# An antibody Fv for the PAN domain of F52C9.5

The target is the PAN domain of the uncharacterized *Caenorhabditis elegans* protein F52C9.5.

Target sequence: CPRGKQSTFLRTEGFELFSHDDQELVVGDVAECAKACIENKINGVALKCKSFDFLSSTSTCAFTSEAAVPVGNGQLKQREDASYHEKIC

Starting Fv, numbered sequentially along each chain: VH: QVELVQSGAEVKKPGESLKISCKGSGYDLIYYAVGWVRQAPGKGLEWMGIIIIYLDRIRYSPSFQGQVTISADKSISTAYLQWSSLKASDTAMYYCATLKLRHMVYDYWGQGTLVTVSS VL: DIALTQPASVSGSPGQSITISCTGTSSDVGRFEYLSWYQQHPGKAPKLMIYDVSYRASGVSNRFSGSKSGNTASLTISGLQAEDEADYYCSSGSYDDLGYVFGGGTKLTVL

The two are predicted to dock like this:
């Protein structure tokens, strides 16, 4: 991020990122997903996190180093319990 | 990486109780969904149920509801499968596995626990 | 009513291609987004081969491919090899209720 700016997220409701290599973590709430992705450290494991999905039916974050087109190469897929969160400045 | 280690093989008589365990190595299993799968000798895989340890949320297969107890101990990050009264028909291999919720797949499996119940 | 039907056995010769089918009911169509295939050698835990119908798990040979048409998914193994002799299970899961089901399994024999 530019100096003086912090990462935040763009939320796309009802979609998940189709991704093949991600880490998952059950959380207490979605803010824990955002914090871990900002820190690039998921339960002690390094990941260059570009996005995460929050799967509300199971309170689960799915983190990835991929992002949806056009920013990255990933494809969004409809999933009713999901919200896609893309890291931005 | 998650590596799942299950408790050792058991030889039991009908009517006895049993509790078998599944524990993560290298990761804290509390943050994952853990399923149990049965395989009777020479038979196919049967999904028994799942626990999300952090949420203490349990779902049983209709075929196993009331037949077994799925539980966990959060303090030692261990999932359990338990019988109050074993039957000869409980003779099987029992696997634990972690579920990837994005893809609905069991991607990491324990080595299995063989349970033999003979009269 | 959730059931996945597989043939009990299939066979093929080394170098041939074979296909294993997995058929659900019409009520299972939505679950086929999350259809997976597992391989199991005797005495071993199952190994994930294909997920999301057609995607190979990490480290799985490109000789394995998955597809679907209507209520039927297919696992195709090309260039059949002796080590492919195993049991194969399709499976389907639902994130709504966390329900999961395996097919009855197919024994592949390489003659």
């Amino acid at each position: 991020c530019p100096r003086g700016k912090q990462s935040t997220f763009l939320r796309t409701e009802g979609f998940e990122l189709f991704s093949h290599d991600d880490q998952e973590l059950v959380v207490g709430d979605v803010a824990e997903c955002a914090k871990a992705c900002i820190e690039n450290k998921i339960n002690g494991v390094a990941l260059k996190c570009k996005s995460f999905d929050f799967l509300s039916s199971t309170s689960t974050c799915a983190f990835t180093s991929e992002a949806a087109v056009p920013v990255g190469n990933g494809q969004l897929k409809q999933r009713e319990d999901a919200s896609y969160h893309e890291k931005i400045c | 990486q998650v590596e799942l280690v299950q408790s050792g093989a058991e030889v039991k008589k009908p009517g006895e109780s049993l509790k078998i365990s599944c524990k993560g190595s290298g990761y804290d299993l509390i943050y994952y969904a853990v399923g149990w799968v049965r395989q009777a000798p020479g038979k196919g895989l049967e999904w028994m149920g799942i626990i999300i340890i952090y949420l203490d949320r349990i779902r049983y297969s209709p075929s196993f509801q009331g037949q077994v107890t799925i539980s966990a101990d959060k303090s030692i990050s261990t999932a359990y499968l338990q019988w109050s009264s074993l039957k000869a028909s409980d003779t099987a291999m029992y696997y634990c596995a972690t579920l990837k919720l994005r893809h609905m797949v069991y991607d990491y499996w324990g080595q299995g626990t063989l349970v033999t119940v003979s009269s | 009513d959730i059931a996945l039907t597989q043939p009990a056995s299939v066979s093929g010769s080394p170098g041939q291609s074979i296909t294993i089918s997995c058929t659900g009911t019409s009520s299972d169509v939505g679950r086929f987004e999350y259809l997976s295939w597992y391989q199991q050698h005797p005495g071993k835990a199952p190994k994930l081969m294909i997920y999301d119908v057609s995607y190979r798990a990490s480290g799985v040979s490109n000789r394995f491919s998955g597809s679907k048409s209507g209520n039927t998914a297919s696992l195709t193994i090309s260039g059949l090899q002796a080590e492919d002799e195993a049991d194969y299970y399709c499976s389907s899961g639902s994130y709504d209720d966390l329900g999961y089901v395996f097919g009855g399994g197919t024994k592949l024999t390489v003659l």

All structures here, and all verdicts on whether a change helps binding, are computed rather than measured.

## The Val26 strand and the Phe18 loop

In the model, does VH Tyr31Glu/Tyr32Asn/Ile52Lys tighten or loosen the complex?

It loosens it greatly, so the starting Fv remains the reference, the best design so far and the basis for the next round. Originally, VH Tyr31 rests on target Leu25 and pairs backbones with Val26, VH Ile52 lies against target Val26 and Thr58, and VH Tyr32 only grazes the surface. The variant cannot be placed reliably, so its contacts are unknown. Putting charges against nonpolar side chains is a possible cause.

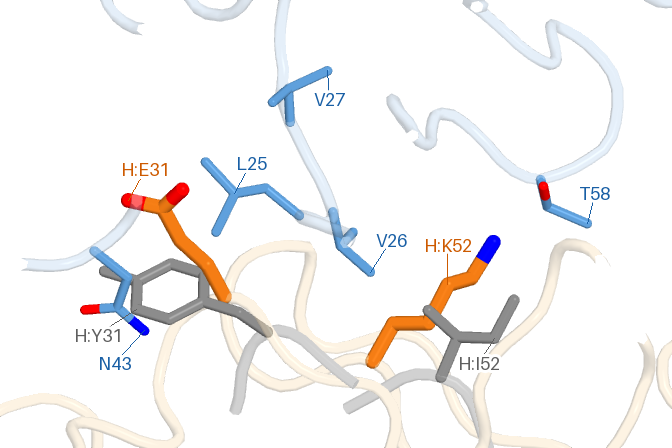
VH Tyr31Glu/Ile52Lys beside target Leu25, Val26 and Thr58, with old side chains gray, new ones orange and target residues blue. Only one of the repeated predictions is pictured each time, with dashes for its possible hydrogen bonds; only those that persist from model to model count as bonds in the text.

What does VL Tyr34Glu/Tyr55Glu do to predicted affinity?

It lowers it, and the reference stands. VL Tyr34 hydrogen-bonds to target Glu16, whereas its replacement finds no lasting partner. VL Tyr55 covers target Phe18 and His20, but glutamate merely skims that loop. Lost ring packing and added negative charge near an acidic surface probably both count.

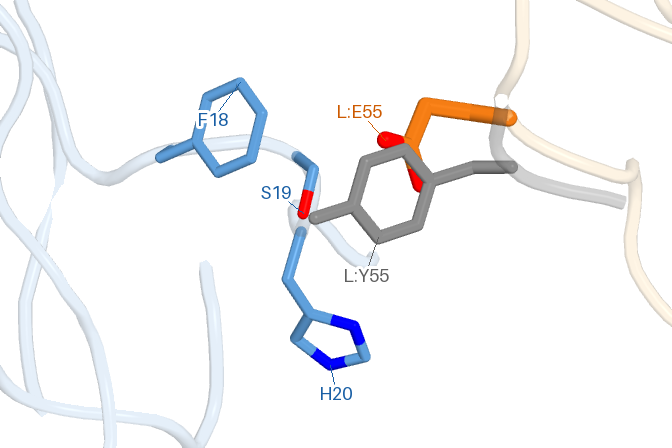
VL Tyr55Glu beside target Phe18, Ser19 and His20.

## The surface around Thr58

Would VH Tyr31Val/Leu101Tyr outcompete the reference?

Plausibly not; they are predicted to be evenly matched, and neither change is kept. VH Val31 preserves both the packing on target Leu25 and the backbone bond to Val26, suggesting that the ring is dispensable. Like leucine, VH Tyr101 lies on target Thr58 and Thr60. It also reaches target Leu55 and hydrogen-bonds to Asp81, but gives up a backbone bond to Arg79.

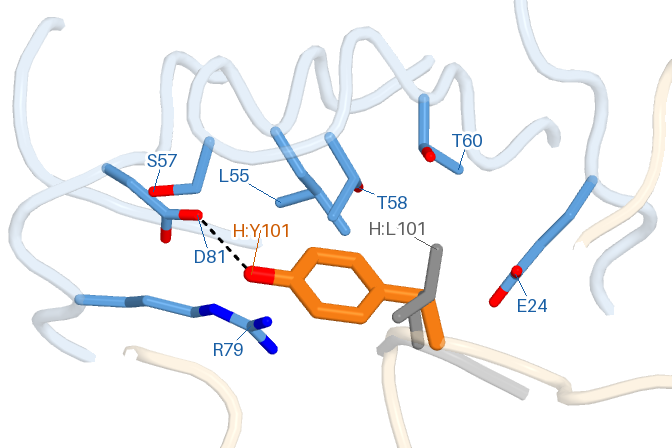
VH Leu101Tyr among target Leu55, Thr58, Thr60 and Asp81.

Does VH Tyr32His with VL Tyr55Gln/Tyr95Ile tighten or loosen the modelled complex?

Neither appreciably, so the reference stays. VH His32 turns a glancing contact into hydrogen bonds with target Asn43 and the Glu24 backbone, while VL Gln55 still covers target Phe18 and His20. VL Ile95 touches target Thr58 but loses tyrosine's packing on Arg79 and Asp81 and its bonds to Ser57 and Glu80. Gains and losses may cancel.

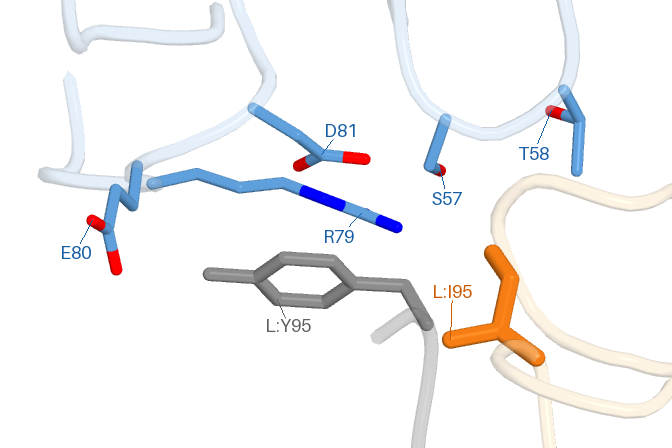
VL Tyr95Ile near target Ser57, Thr58, Arg79 and Asp81.

## The acidic pocket under CDR-H3

How does predicted affinity respond to VH Lys100Tyr/Arg102Asn with VL Tyr34Arg?

It hardly moves, and the changes are dropped. VH Arg102 forms salt bridges with target Asp22 and Asp53; asparagine instead hydrogen-bonds to target Asp22 and Arg79 and leans on Phe18. VH Tyr100 keeps lysine's contacts and engages target Asp22 further, perhaps compensating. VL Arg34 trades the bond to target Glu16 for packing on Phe18, close to the like charge of Arg79.

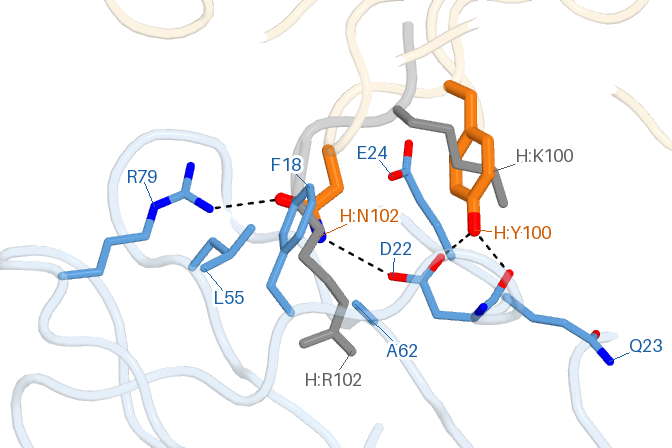
VH Lys100Tyr/Arg102Asn with target Phe18, Asp22, Glu24 and Arg79.

Would VH Tyr54Lys/Arg102Lys with VL Tyr55Asn outcompete the reference?

Yes, it is predicted to, and it becomes the reference. VH Lys102 loses arginine's salt bridge to target Asp22, but keeps the one to Asp53 and the bond to the Leu17 backbone, while fitting against Glu16 and Ala62. A slimmer cation may suit this pocket better. VH Lys54 lies along target Val26 and Val27 as tyrosine does, and VL Asn55 holds target His20 but leaves Phe18. No single change can be credited.

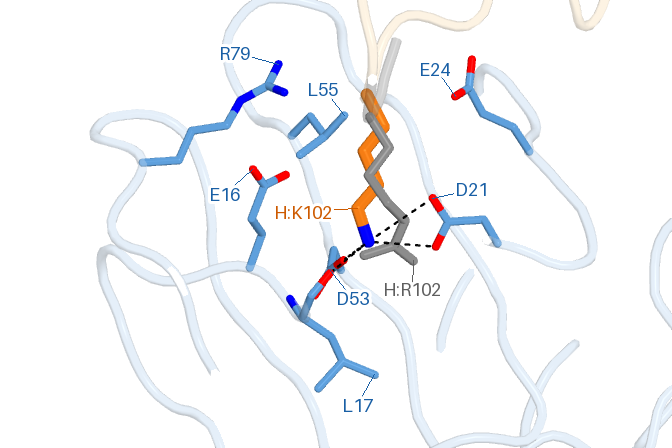
VH Arg102Lys among target Glu16, Leu17, Glu24 and Asp53.

## The pocket and its flanks

Is the modelled complex tighter or looser with VH Lys54Tyr/Leu55Asn and VL Tyr95Ile?

It is looser, so the reference holds. VH Tyr54 keeps the valine contacts and adds target Gly28. However, VH Leu55 sits against target Val26, Thr58 and Ser59, where asparagine makes no stable contact, and VL Ile95 only brushes the patch that tyrosine covers. Since that isoleucine is tolerated in an earlier combination, the VH changes may matter more.

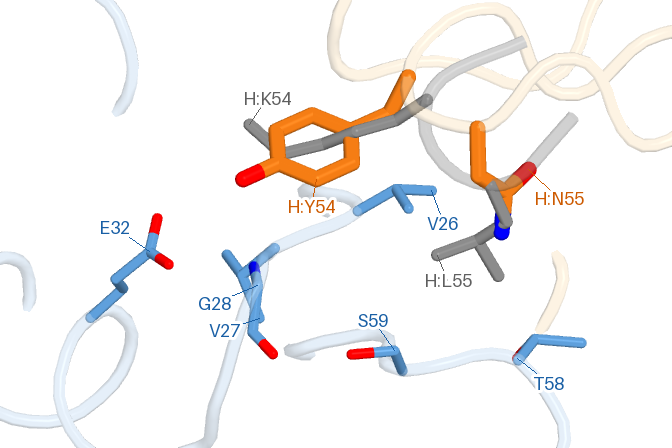
VH Lys54Tyr/Leu55Asn near target Val26, Val27, Gly28 and Thr58.

What does VH Tyr32Gln/Leu101Phe with VL Tyr95Leu do to computed affinity?

It leaves it about the same, and nothing carries forward. VH Gln32 gains a hydrogen bond to the target Glu24 backbone. VH Phe101 reproduces leucine's contacts, so its extra bulk seems to add little. VL Leu95 largely lets go of target Ser57, Arg79 and Asp81, possibly offsetting the new bond.

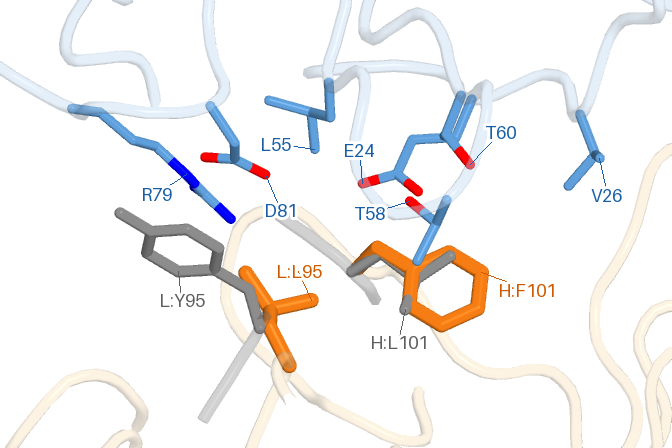
VH Leu101Phe and VL Tyr95Leu with target Thr58, Thr60, Arg79 and Asp81.

Would VH Leu101Gln with VL Tyr51His win the target from the reference?

Plausibly not; the model rates them alike, and the reference stays. VH Gln101 keeps leucine's backbone bonds and packing while hydrogen-bonding to target Thr58 and Thr60. Threonine offers both a methyl and a hydroxyl, which may explain why polar and nonpolar partners both fit. VL His51, meanwhile, loses tyrosine's bond to target His20.

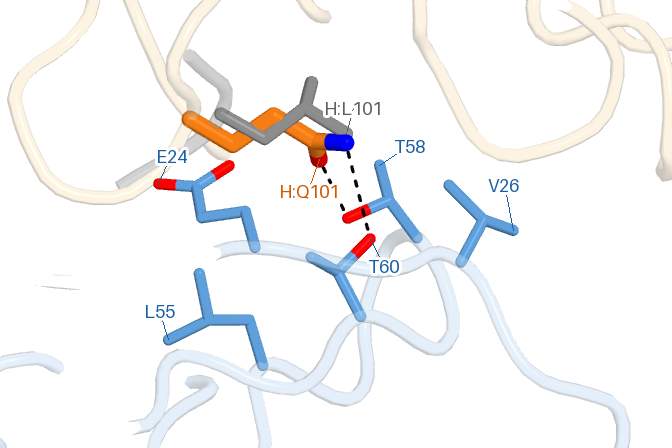
VH Leu101Gln beside target Glu24, Thr58 and Thr60.

In the model, does VH Tyr31Lys/His103Arg with VL Glu33Ala tighten or loosen the complex?

Neither to any clear degree, and the changes are set aside. VH Lys31 retains the contacts with target Leu25 and Val26 and hydrogen-bonds to Asn43. VL position 33 has little contact either way. VH Arg103 replaces a scarcely engaged histidine and forms salt bridges with target Glu16 and Asp21. A few contacts are lost elsewhere, but they do not clearly explain why these bridges bring no gain.

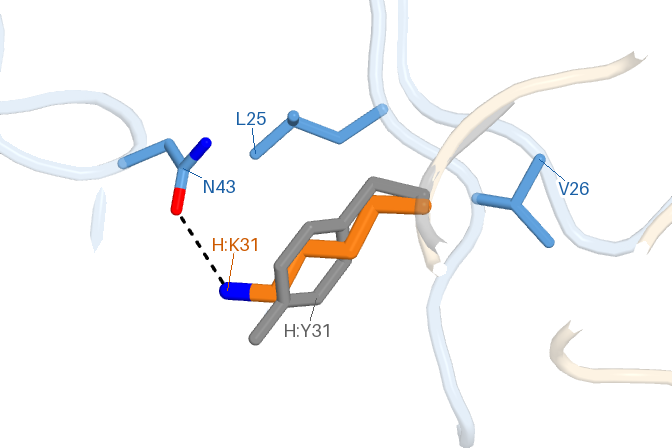
VH Tyr31Lys beside target Leu25, Val26 and Asn43.

What happens to predicted affinity with VH Lys102Arg and VL Glu33Asp/Tyr95Ser?

It falls, leaving the reference in place. VH Arg102 bridges to target Glu16 and Asp22 as well as Asp53, but lacks lysine's packing on Glu16 and Ala62. Small VL Ser95 gives up tyrosine's hold on target Ser57, Arg79 and Asp81, and VL Asp33 has no steady partner. Lost packing may outweigh the extra salt bridges, which must repay the cost of stripping water from their charges.

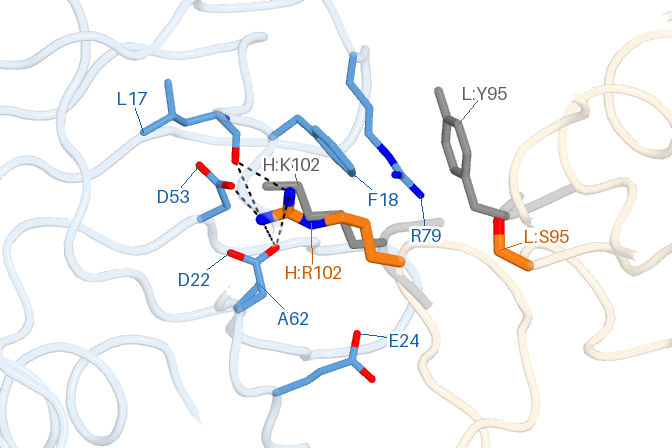
VH Lys102Arg and VL Tyr95Ser with target Asp22, Asp53, Ala62 and Arg79.

## CDR-H2 and the Val26 strand

Would VH Lys54Arg/Leu55His outcompete the reference?

Yes, narrowly in the model, and it becomes the reference. VH Arg54 stays on target Val26 and Val27, adding a bond to the Val26 backbone and a salt bridge to Glu32 on the helix. VH His55 exchanges leucine's packing for a hydrogen bond to the target Val27 backbone. This strand seems to welcome partners for its backbone as well as its side chains.

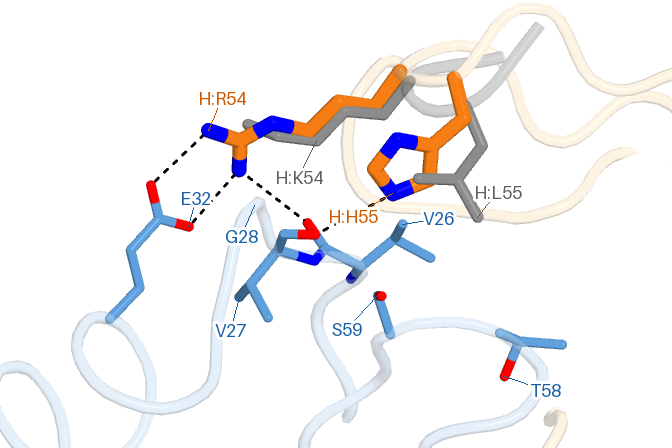
VH Lys54Arg/Leu55His near target Val26, Val27 and Glu32.

Does VH Tyr32Gln/Arg54Lys/His55Lys tighten or loosen the computed complex?

It tightens it slightly, and all three changes join the reference. VH Gln32 bonds to the target Glu24 backbone, where tyrosine makes only passing contact. VH Lys54 loses arginine's backbone bond but keeps the valine packing and the bridge to target Glu32. VH Lys55 preserves the bond to target Val27 and adds packing on Val26. Lysine's hydrocarbon stem and polar tip plausibly serve both sides of this strand's chemistry.

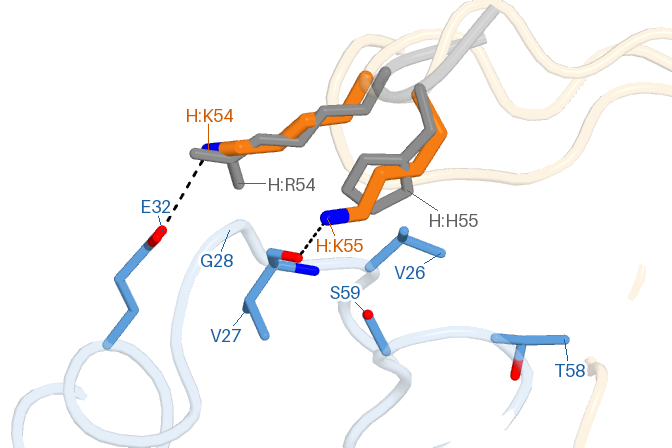
VH Arg54Lys/His55Lys near target Val26, Val27 and Glu32.

## The Asp53 pocket

What does VH Gln32Tyr/Lys102His with VL Asn55Phe do to predicted affinity?

It lowers it sharply, and the changes are discarded. VH His102 nestles against target Asp53, Leu55, Thr60, Cys61 and Ala62, yet lacks lysine's salt bridge to Asp53 and its bond to the Leu17 backbone. Covering an acid with a mostly neutral ring is probably costly, though this round does not isolate that change. VH Tyr32 also loses the bond to target Glu24, VL position 55 shifts from target Phe18 to His20, and VH Lys54 loses its salt bridge.

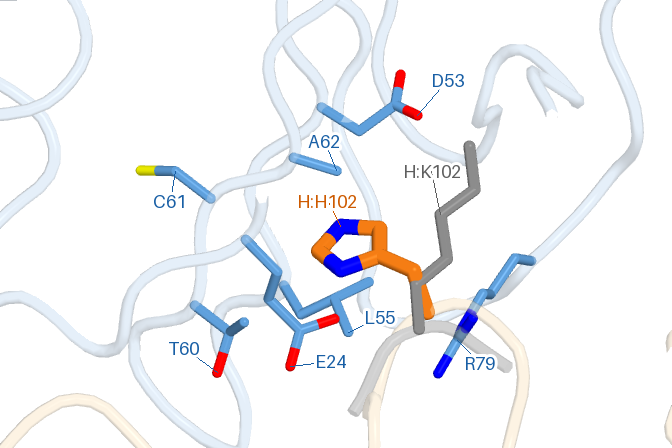
VH Lys102His among target Glu24, Asp53, Leu55 and Ala62.

## The whole interface

The best design overall carries VH Tyr32Gln/Tyr54Lys/Leu55Lys/Arg102Lys and VL Tyr55Asn. It is predicted to bind far better than the starting Fv, with a confidently modelled interface.

Final sequence: VH: QVELVQSGAEVKKPGESLKISCKGSGYDLIYQAVGWVRQAPGKGLEWMGIIIIKKDRIRYSPSFQGQVTISADKSISTAYLQWSSLKASDTAMYYCATLKLKHMVYDYWGQGTLVTVSS VL: DIALTQPASVSGSPGQSITISCTGTSSDVGRFEYLSWYQQHPGKAPKLMIYDVSNRASGVSNRFSGSKSGNTASLTISGLQAEDEADYYCSSGSYDDLGYVFGGGTKLTVL

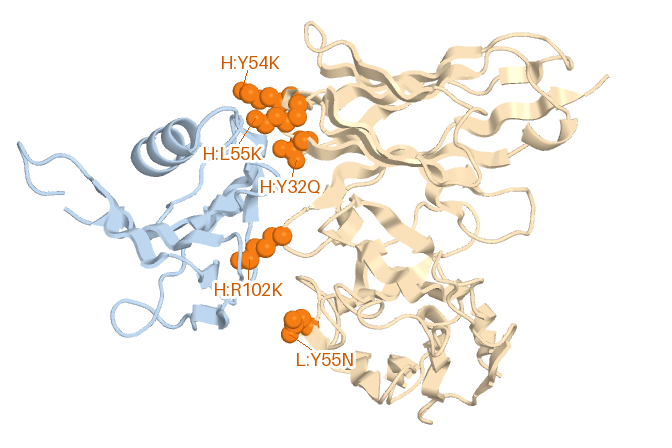
The final complex, with the target pale blue, the binder pale orange and side chains that differ from the start as orange spheres.

What does this target want from a binder?

The predictions favor lysine at VH 102, pairing with target Asp53 while packing inside the pocket. At VH 54 and 55, they favor long, positive side chains that cover target Val26 and reach Glu32 or the Val27 backbone. Glutamine at VH 32 supplies a bond to the target Glu24 backbone, and an amide side chain suffices at VL 55. All these preferences are inferred from changes made in groups.

VH 31 and 101 hold the target's strand through their backbones and accept varied side chains that preserve packing. Tyrosine at VL 95 looks worth keeping, since variants without it at best tie.

The combinations to avoid in the model include those with histidine at VH 102, glutamates at VL 34 and 55, or glutamate at VH 31 alongside lysine at VH 52. Extra salt bridges alone do not promise better predicted binding; the favored charged residues also pack against the target.